Computational redesign of a minibinder against a DUF5082 domain-containing protein

The target is a DUF5082 domain-containing protein from Bacillaceae.

Target sequence: MMFGWFKSETEKKRDDYYELYQRLQDAKSEHDKLVNEAEASYSSYISTVPNLSNFEIPSNDFDWKREELNSELLRYFDYEKNKRSAITQAASRAYQRYEYYKNLAIKEEQE

Starting binder sequence, the first best design: MKKIVELALEMLKEGIKDGKLHEFDNTDGFKNLIDLLKVVAKNIDDPKVKEILEELLDIMKDAYDSAVENGEYIIDLSDIEKLIKKLNS

Folding the sequences together gives this model.
Amino acid sequence: MMFGWFKSETEKKRDDYYELYQRLQDAKSEHDKLVNEAEASYSSYISTVPNLSNFEIPSNDFDWKREELNSELLRYFDYEKNKRSAITQAASRAYQRYEYYKNLAIKEEQE
Amino acid sequence: MKKIVELALEMLKEGIKDGKLHEFDNTDGFKNLIDLLKVVAKNIDDPKVKEILEELLDIMKDAYDSAVENGEYIIDLSDIEKLIKKLNS
């Protein structure tokens, strides 16, 4: 408060990008926990589905729906893995923008 | 996520209609599906879809308990059809 009556526009952007970076890092951490748990659960599930040759032939309709469910679950986990990569890249960009405005704010104070 | 819940409901519906639910002879597979769907439920943003999945998980938990205690998966087909209708409304 005593130094600088108001934040400059540059300082506001600096602080906004740092907050965004922090939020993206937190989101990445929570997402990593979910993906790891989901992959472990999927592996356990798929390893325990009935072997058709061991069960004599179950219903085609039931087996078909189970295959569709399994495929959709796998597609969802692939989507979540891509989302993790996107969050990481967004966090990196947010940090780079924070550094840009941090340095610009320093330069503006010297003027 | 709606599609996952829809497919799970339809799979159970077909299993009930064909008398095939006990063909989850390995109750670990059914329990592992319950555990997997619990993880999926944590990541659902749509509160309607999340509520439906949580209701389905309750039904599946009760069926699992019955299979463990009495050797039979017991699910009321009308409960599944009600959730399918709710999901599609």

Every structure and every verdict on binding here comes from computed prediction; none of it has been measured in the laboratory.

The first candidate carries isoleucine in place of Glu10. This residue is on the binder's first helix, where it lies against the target's Lys65 and forms a salt bridge with it. As I read the prediction, the substitution is a non-event for binding, and the starting design remains the best so far. Ile10 still rests on Lys65, but without the salt bridge. The likely reading is that contact with the lysine's long carbon chain makes up for the lost charge pairing.

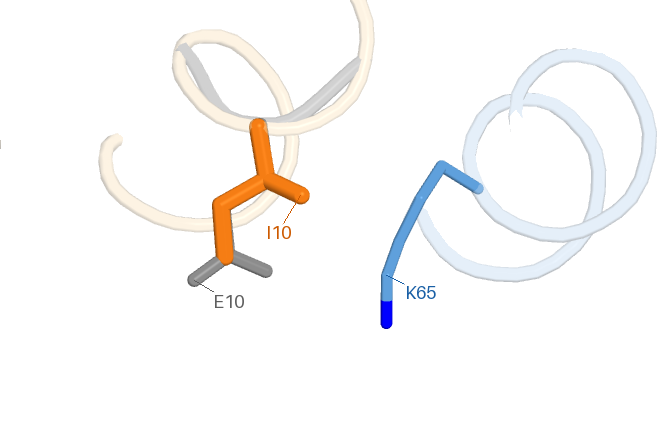
Close-up of isoleucine in place of Glu10, with the target's Lys65; the old side chain is gray, the new one orange and the target blue. Each close-up shows one of several predicted models, with close polar atoms joined by dashes; the text counts only contacts that most of the models share.

Next comes proline in place of Val40, on the binder's second helix, where the valine only grazes the target's Leu73. Against the target, the proline form is predicted to perform on a par with the best design so far, which is kept. Pro40 now touches Tyr76 and Phe77, while the neighboring Asn43 loses its hydrogen bond to Tyr76. The gain and the loss may simply offset each other.

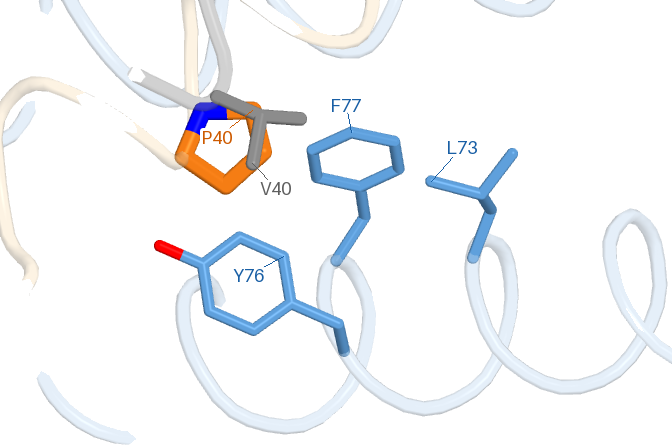
Close-up of proline in place of Val40, with the target's Leu73, Tyr76 and Phe77.

The third candidate combines three substitutions: glutamate in place of Asn26, isoleucine in place of Leu36 and aspartate in place of Asn43. Asn26, in a loop, has slight contact with the target's Thr48. Leu36, on the second helix, sits among Ser41, Tyr42, Tyr45, Leu73 and Phe77. Asn43, further along that helix, touches Leu34 and Tyr76 and hydrogen-bonds to Tyr76. Compared with the best design so far, the triple variant is predicted to bind equally well, so none of the three is carried forward. Glu26 has no lasting contact, and Ile36 loses only Phe77. Asp43 keeps its bond to Tyr76 and gains a salt bridge with Lys83, but it also sits near the like-charged Glu80. That mix of attraction and repulsion may be why nothing is gained.

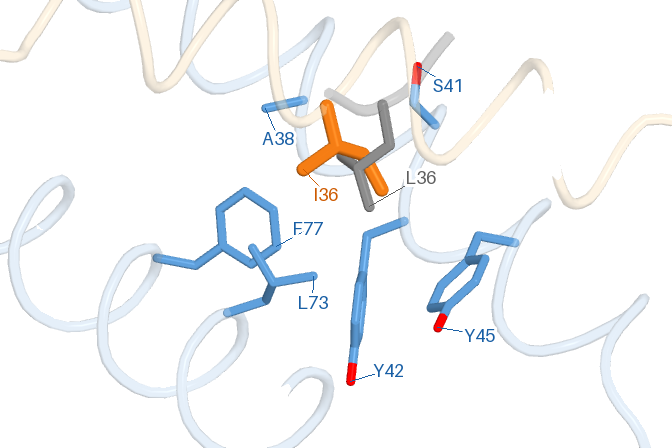
Close-up of isoleucine in place of Leu36, with the target's Ala38, Ser41, Tyr42, Tyr45, Leu73 and Phe77.

The fourth candidate tests isoleucine in place of Leu36 alone, in the same setting of Ser41, Tyr42, Tyr45, Leu73 and Phe77. Versus the best design so far, the two are predicted to bind the same, and the starting design stays in place. Ile36 keeps all of these neighbors except Tyr45. The two side chains are equally greasy and equal in size, which probably explains the tie.

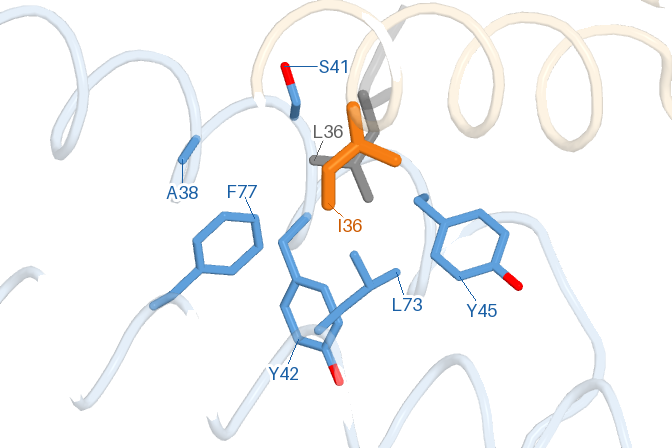
Close-up of isoleucine in place of Leu36 on its own, with the target's Ala38, Ser41, Tyr42, Tyr45, Leu73 and Phe77.

The fifth pairs glutamate in place of Lys3 with valine in place of Leu33. Lys3, on the first helix, lies against the target's Glu72; Leu33, on the second, touches Tyr45 and Leu69. With both in place, the binder is predicted to underperform the best design so far, and they are dropped. Glu3 now puts a negative charge beside Glu72, Val33 no longer reaches Leu69, and Glu10 loses its salt bridge with Lys65. Repulsion at position 3 is a plausible cause, but the pair was not separated.

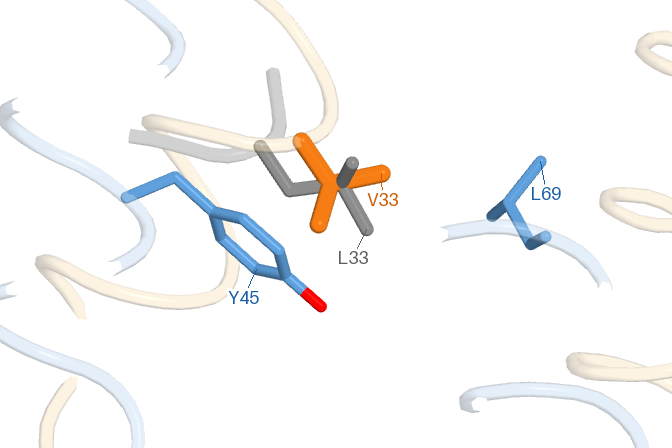
Close-up of valine in place of Leu33, with the target's Tyr45 and Leu69.

The sixth brings phenylalanine in place of Met1 and tyrosine in place of Ala8. Met1, in the loop at the chain's start, touches the target's Tyr76, and Ala8, on the first helix, touches Leu69. Predicted binding after these changes is far worse than that of the best design so far, which is retained. The model no longer settles on a trustworthy placement for either new residue, so there are no contacts to interpret. The much larger side chain at position 8 may not fit, though either change could be responsible.

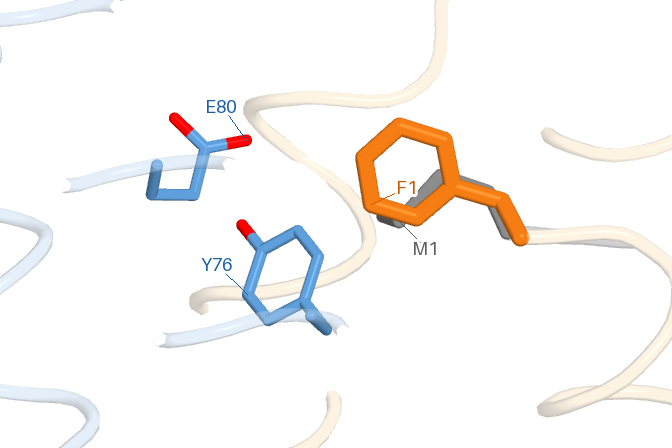
Close-up of phenylalanine in place of Met1, with the target's Tyr76 and Glu80.

The seventh makes three substitutions: alanine in place of Leu7, alanine in place of Glu14 and glutamine in place of Asn43. Leu7 contacts the target's Glu68, Leu69 and Glu72. Glu14 touches Asp61 and Phe62, with its negative charge close to that of Asp61. Asn43 touches Leu34 and Tyr76 and hydrogen-bonds to Tyr76. I read the prediction for this trio as a gain for binding, and all three are carried forward. Ala7 keeps only Leu69, Ala14 still touches Asp61 and Phe62, and Gln43 repeats every contact of the asparagine. Removing the like charge beside Asp61 may help, but the trio was tested only together.

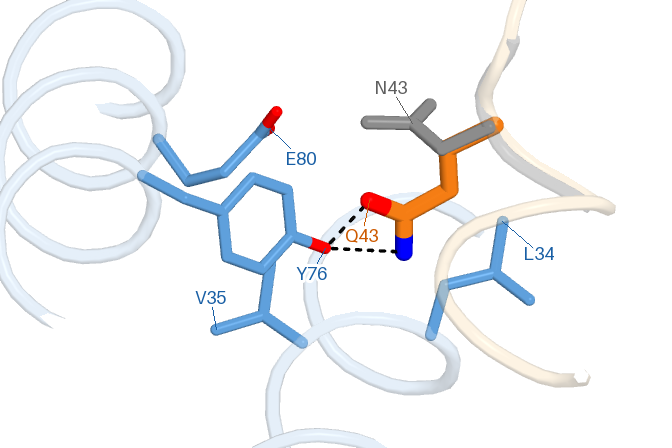
Close-up of glutamine in place of Asn43, with the target's Leu34, Val35, Tyr76 and Glu80.

The eighth candidate has lysine in place of Leu36, which in the new background touches the target's Ala38, Ser41, Tyr42 and Leu73. Against the target, the lysine form is predicted to perform worse than the best design so far and is set aside. The whole pose shifts. Lys36 hydrogen-bonds to the backbone of Ser41 and Tyr42, but contact with Ala38 and Leu73 is gone, and Asn32 loses its hydrogen bonds to Ser44 and Thr48. A charged group probably sits poorly in a largely greasy spot.

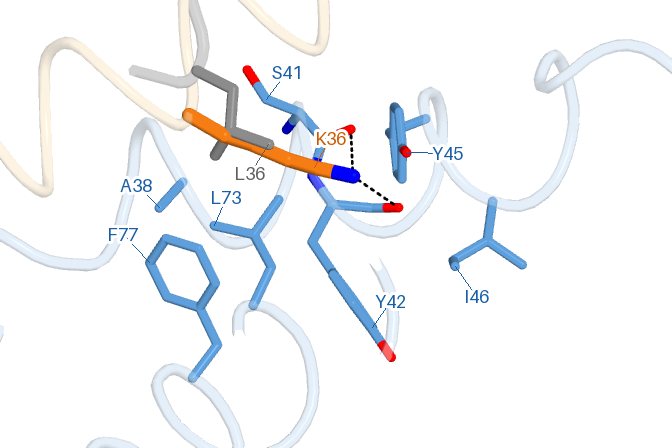
Close-up of lysine in place of Leu36, with the target's Ala38, Ser41, Tyr42, Tyr45, Ile46, Leu73 and Phe77.

The ninth puts tryptophan in place of Leu36, with the same four neighbors at the outset. Versus the best design so far, it is predicted to bind far worse, and Leu36 is kept. Trp36 actually touches more of the target, adding Tyr76 and Phe77, while Gln43 loses its hydrogen bond to Tyr76. The contact list does not explain so large a drop; the sheer bulk of the side chain is a reasonable suspect.

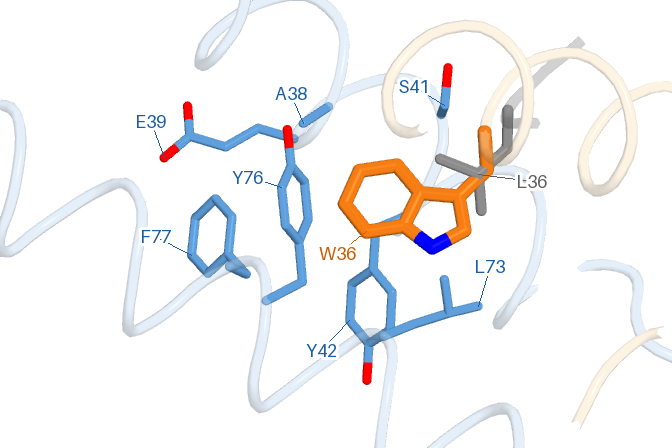
Close-up of tryptophan in place of Leu36, with the target's Ala38, Glu39, Ser41, Tyr42, Leu73, Tyr76 and Phe77.

The tenth returns to position 10, with phenylalanine in place of Glu10, which now touches the target's Lys65 without a salt bridge. With phenylalanine there, the binder is predicted to match the best design so far, which does not change. Phe10 also rests on Lys65. As with isoleucine, it seems a neutral side chain can stand in for the glutamate.

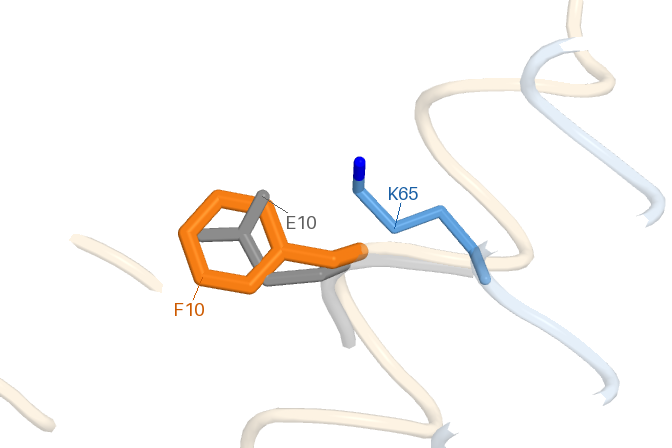
Close-up of phenylalanine in place of Glu10, with the target's Lys65.

The eleventh has alanine in place of Leu36, again starting from contacts with the target's Ala38, Ser41, Tyr42 and Leu73. Its predicted binding is on par with that of the best design so far, so the leucine stays. Ala36 touches only Ser41, and Gln43 loses its hydrogen bond to Tyr76, although Val40 now reaches that tyrosine. The new contact may partly compensate.

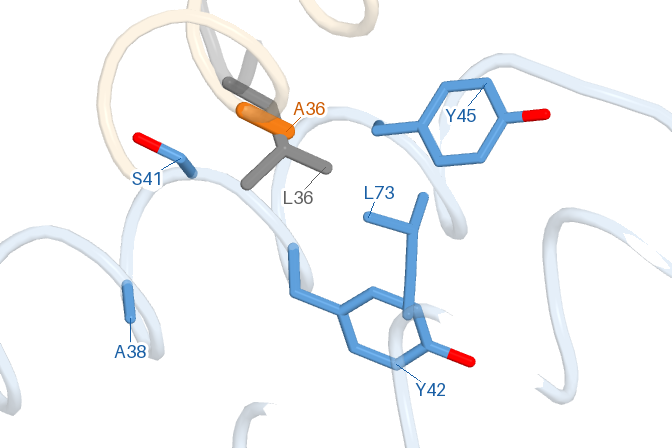
Close-up of alanine in place of Leu36, with the target's Ala38, Ser41, Tyr42, Tyr45 and Leu73.

The twelfth has alanine in place of Leu33, which touches the target's Tyr45 and Leu69. By prediction this is a non-event for binding, and Leu33 is retained. Ala33 holds on to Tyr45 but is too short to keep Leu69, a contact that appears to be worth little by itself.

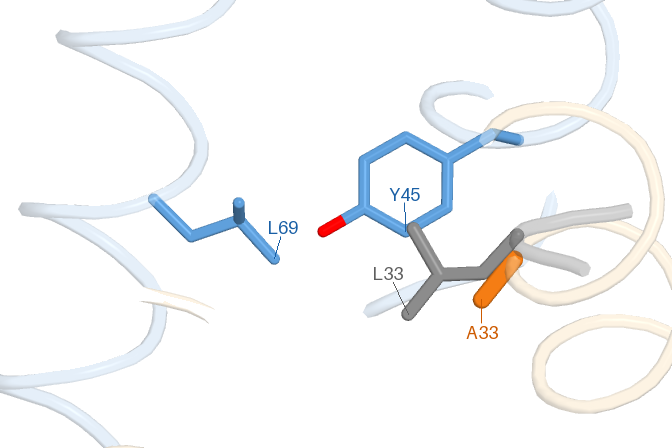
Close-up of alanine in place of Leu33, with the target's Tyr45 and Leu69.

The thirteenth joins proline in place of Ala8 with isoleucine in place of Val40. Ala8 touches the target's Leu69; Val40 has no lasting contact. Against the target, this pair is predicted to perform better than the best design so far, and both substitutions are carried forward. Pro8 still meets Leu69, and Ile40 now touches Tyr76. Nearby, Met1 gains Tyr79 and Ala7 gains Glu72, while Ile4 loses Tyr76. The larger greasy side chain at position 40 may help by covering the tyrosine, but the proline's share is unknown.

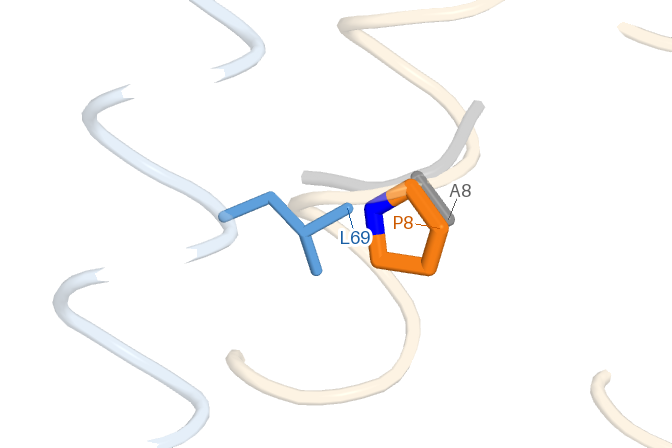
Close-up of proline in place of Ala8, with the target's Leu69.

The fourteenth has glutamate in place of Asp28, at the second helix, where the aspartate just grazes the target's Thr48. Glutamate and aspartate versions are predicted to bind the same, and Asp28 is kept. Glu28 makes firmer contact with Thr48, as its extra length would allow, but the charge is unchanged and so is the result.

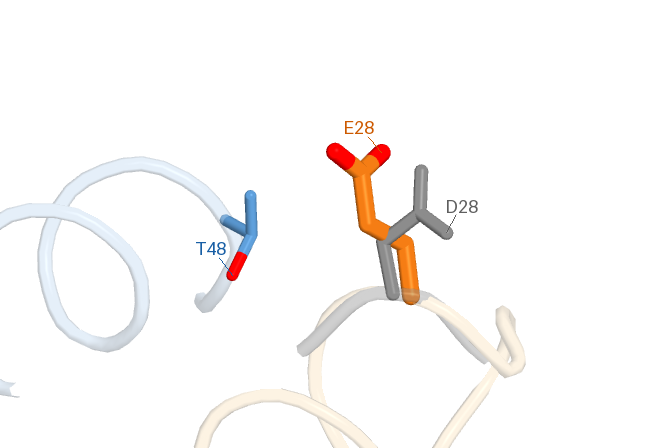
Close-up of glutamate in place of Asp28, with the target's Thr48.

The fifteenth combines histidine in place of Asn26 with valine in place of Gly29. Asn26 hydrogen-bonds to the backbone of the target's Thr48, and Gly29 lies loosely near Tyr45, Thr48 and Val49. Versus the best design so far, the pair is predicted to bind equally well, so neither is adopted. His26 loses its hold on the target, while Val29 rests firmly on all three of its neighbors. One change may be paying for the other.

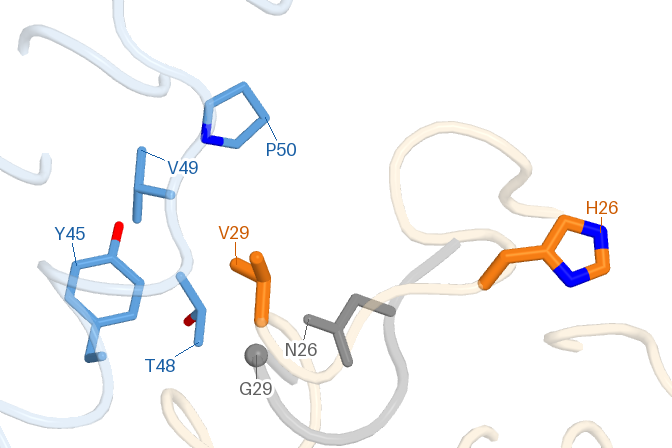
Close-up of valine in place of Gly29 and histidine in place of Asn26, with the target's Tyr45, Thr48, Val49 and Pro50.

The sixteenth has glycine in place of Asn32, on the second helix. The asparagine touches the target's Ser44 and Tyr45 and hydrogen-bonds to the backbone of Ser44 and to Thr48. With glycine in place, the binder is predicted to outperform the best design so far, and the substitution is carried forward. Gly32 has only faint contact with Ser41, Ser44 and Tyr45. Phe24 gains Tyr45 and Asn26 touches Thr48, but Met1 loses both its tyrosines. The contacts do not clearly explain the gain; losing a polar side chain that was costly to bury is one possibility.

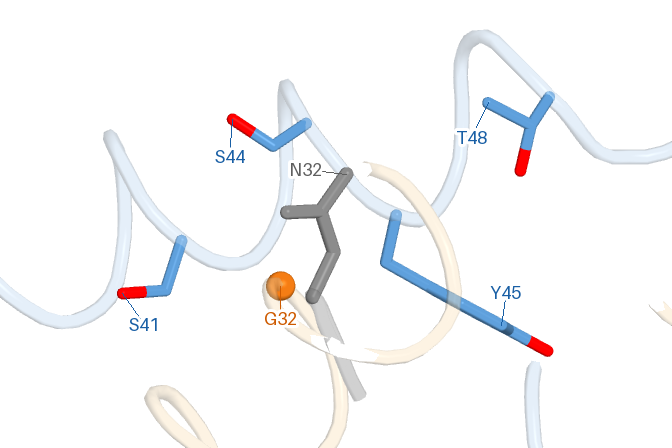
Close-up of glycine in place of Asn32, with the target's Ser41, Ser44, Tyr45 and Thr48.

The seventeenth has glutamate in place of Asp35, which is only marginally in contact with the target's Ser41. Its predicted binding is on par with that of the best design so far, and Asp35 stays. Glu35 is just as marginal, and the charge is the same, so little change would be expected.

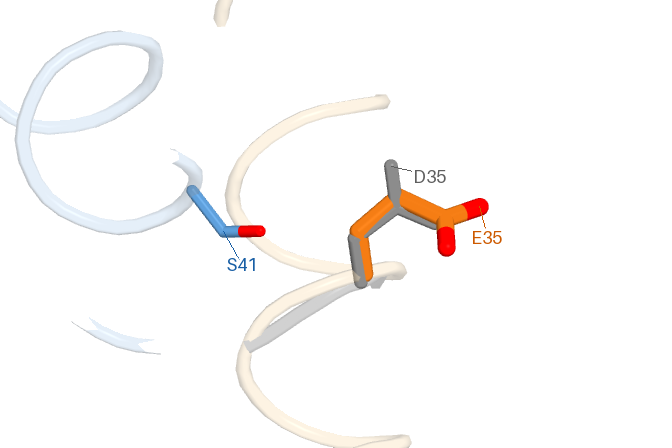
Close-up of glutamate in place of Asp35, with the target's Ser41.

The eighteenth has aspartate in place of Lys42, which sits loosely near the target's Leu34 and Glu37. I take the prediction as a non-event for binding, and Lys42 remains. Asp42 has no lasting contact. At so loose a position, even a reversed charge seems to matter little.

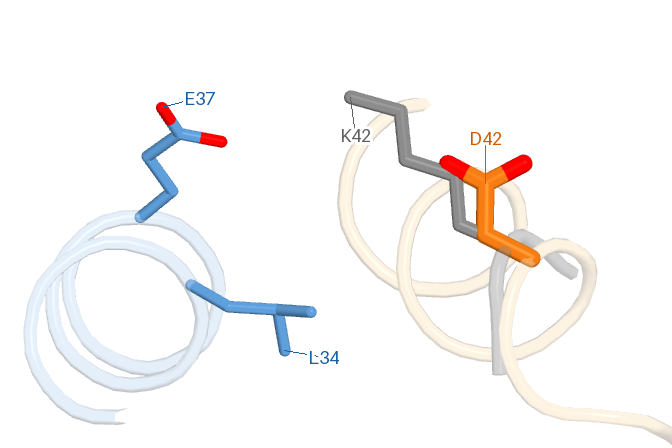
Close-up of aspartate in place of Lys42, with the target's Leu34 and Glu37.

That was the last candidate. The overall best is the design with glycine at position 32, which also carries Ala7, Pro8, Ala14, Ile40 and Gln43. It is predicted to bind far better than the starting design, with a confidently modelled interface.

Final binder sequence: MKKIVEAPLEMLKAGIKDGKLHEFDNTDGFKGLIDLLKVIAKQIDDPKVKEILEELLDIMKDAYDSAVENGEYIIDLSDIEKLIKKLNS

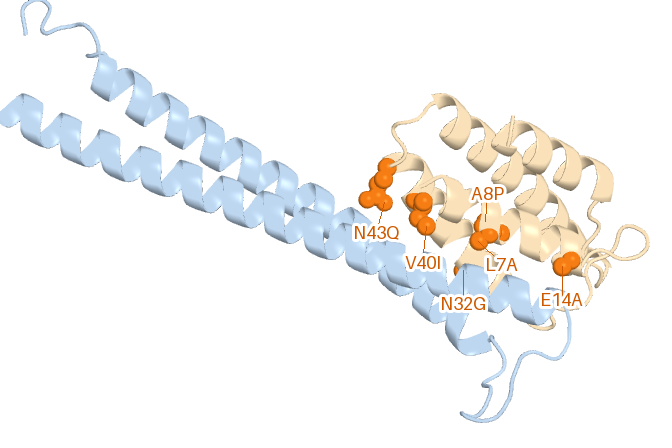
The whole final complex, with the target in pale blue, the binder in pale orange and the side chains that differ from the start as orange spheres.

What this target wants from a binder, as far as the predictions go, is two helices offering mostly greasy side chains of modest size. On the first, Ile4, Ala7, Pro8 and Met11 lie along the target's Leu69, Leu73 and neighboring residues. Small residues at 7, 8 and 14 belong to the best design, though each arrived alongside other changes. Position 10 accepts glutamate, isoleucine or phenylalanine against Lys65. In the loop, Phe24 covers Phe62 and Tyr45.

On the second helix, position 36 is the best tested: leucine, isoleucine and alanine are predicted to do equally well, lysine worse and tryptophan far worse, so it favors a small or medium greasy side chain. Position 33 can shrink to alanine without predicted loss. Isoleucine at 40 and glutamine at 43 both meet Tyr76, and glycine is favored over asparagine at 32. Positions 28, 35 and 42 tolerate the changes tried.

The predictions favor avoiding charge or great bulk at position 36. More tentatively, they argue against negative charge at position 3, near Glu72, and at 14, near Asp61, and against a large aromatic at position 8. Those three cautions rest on substitutions tested in combination.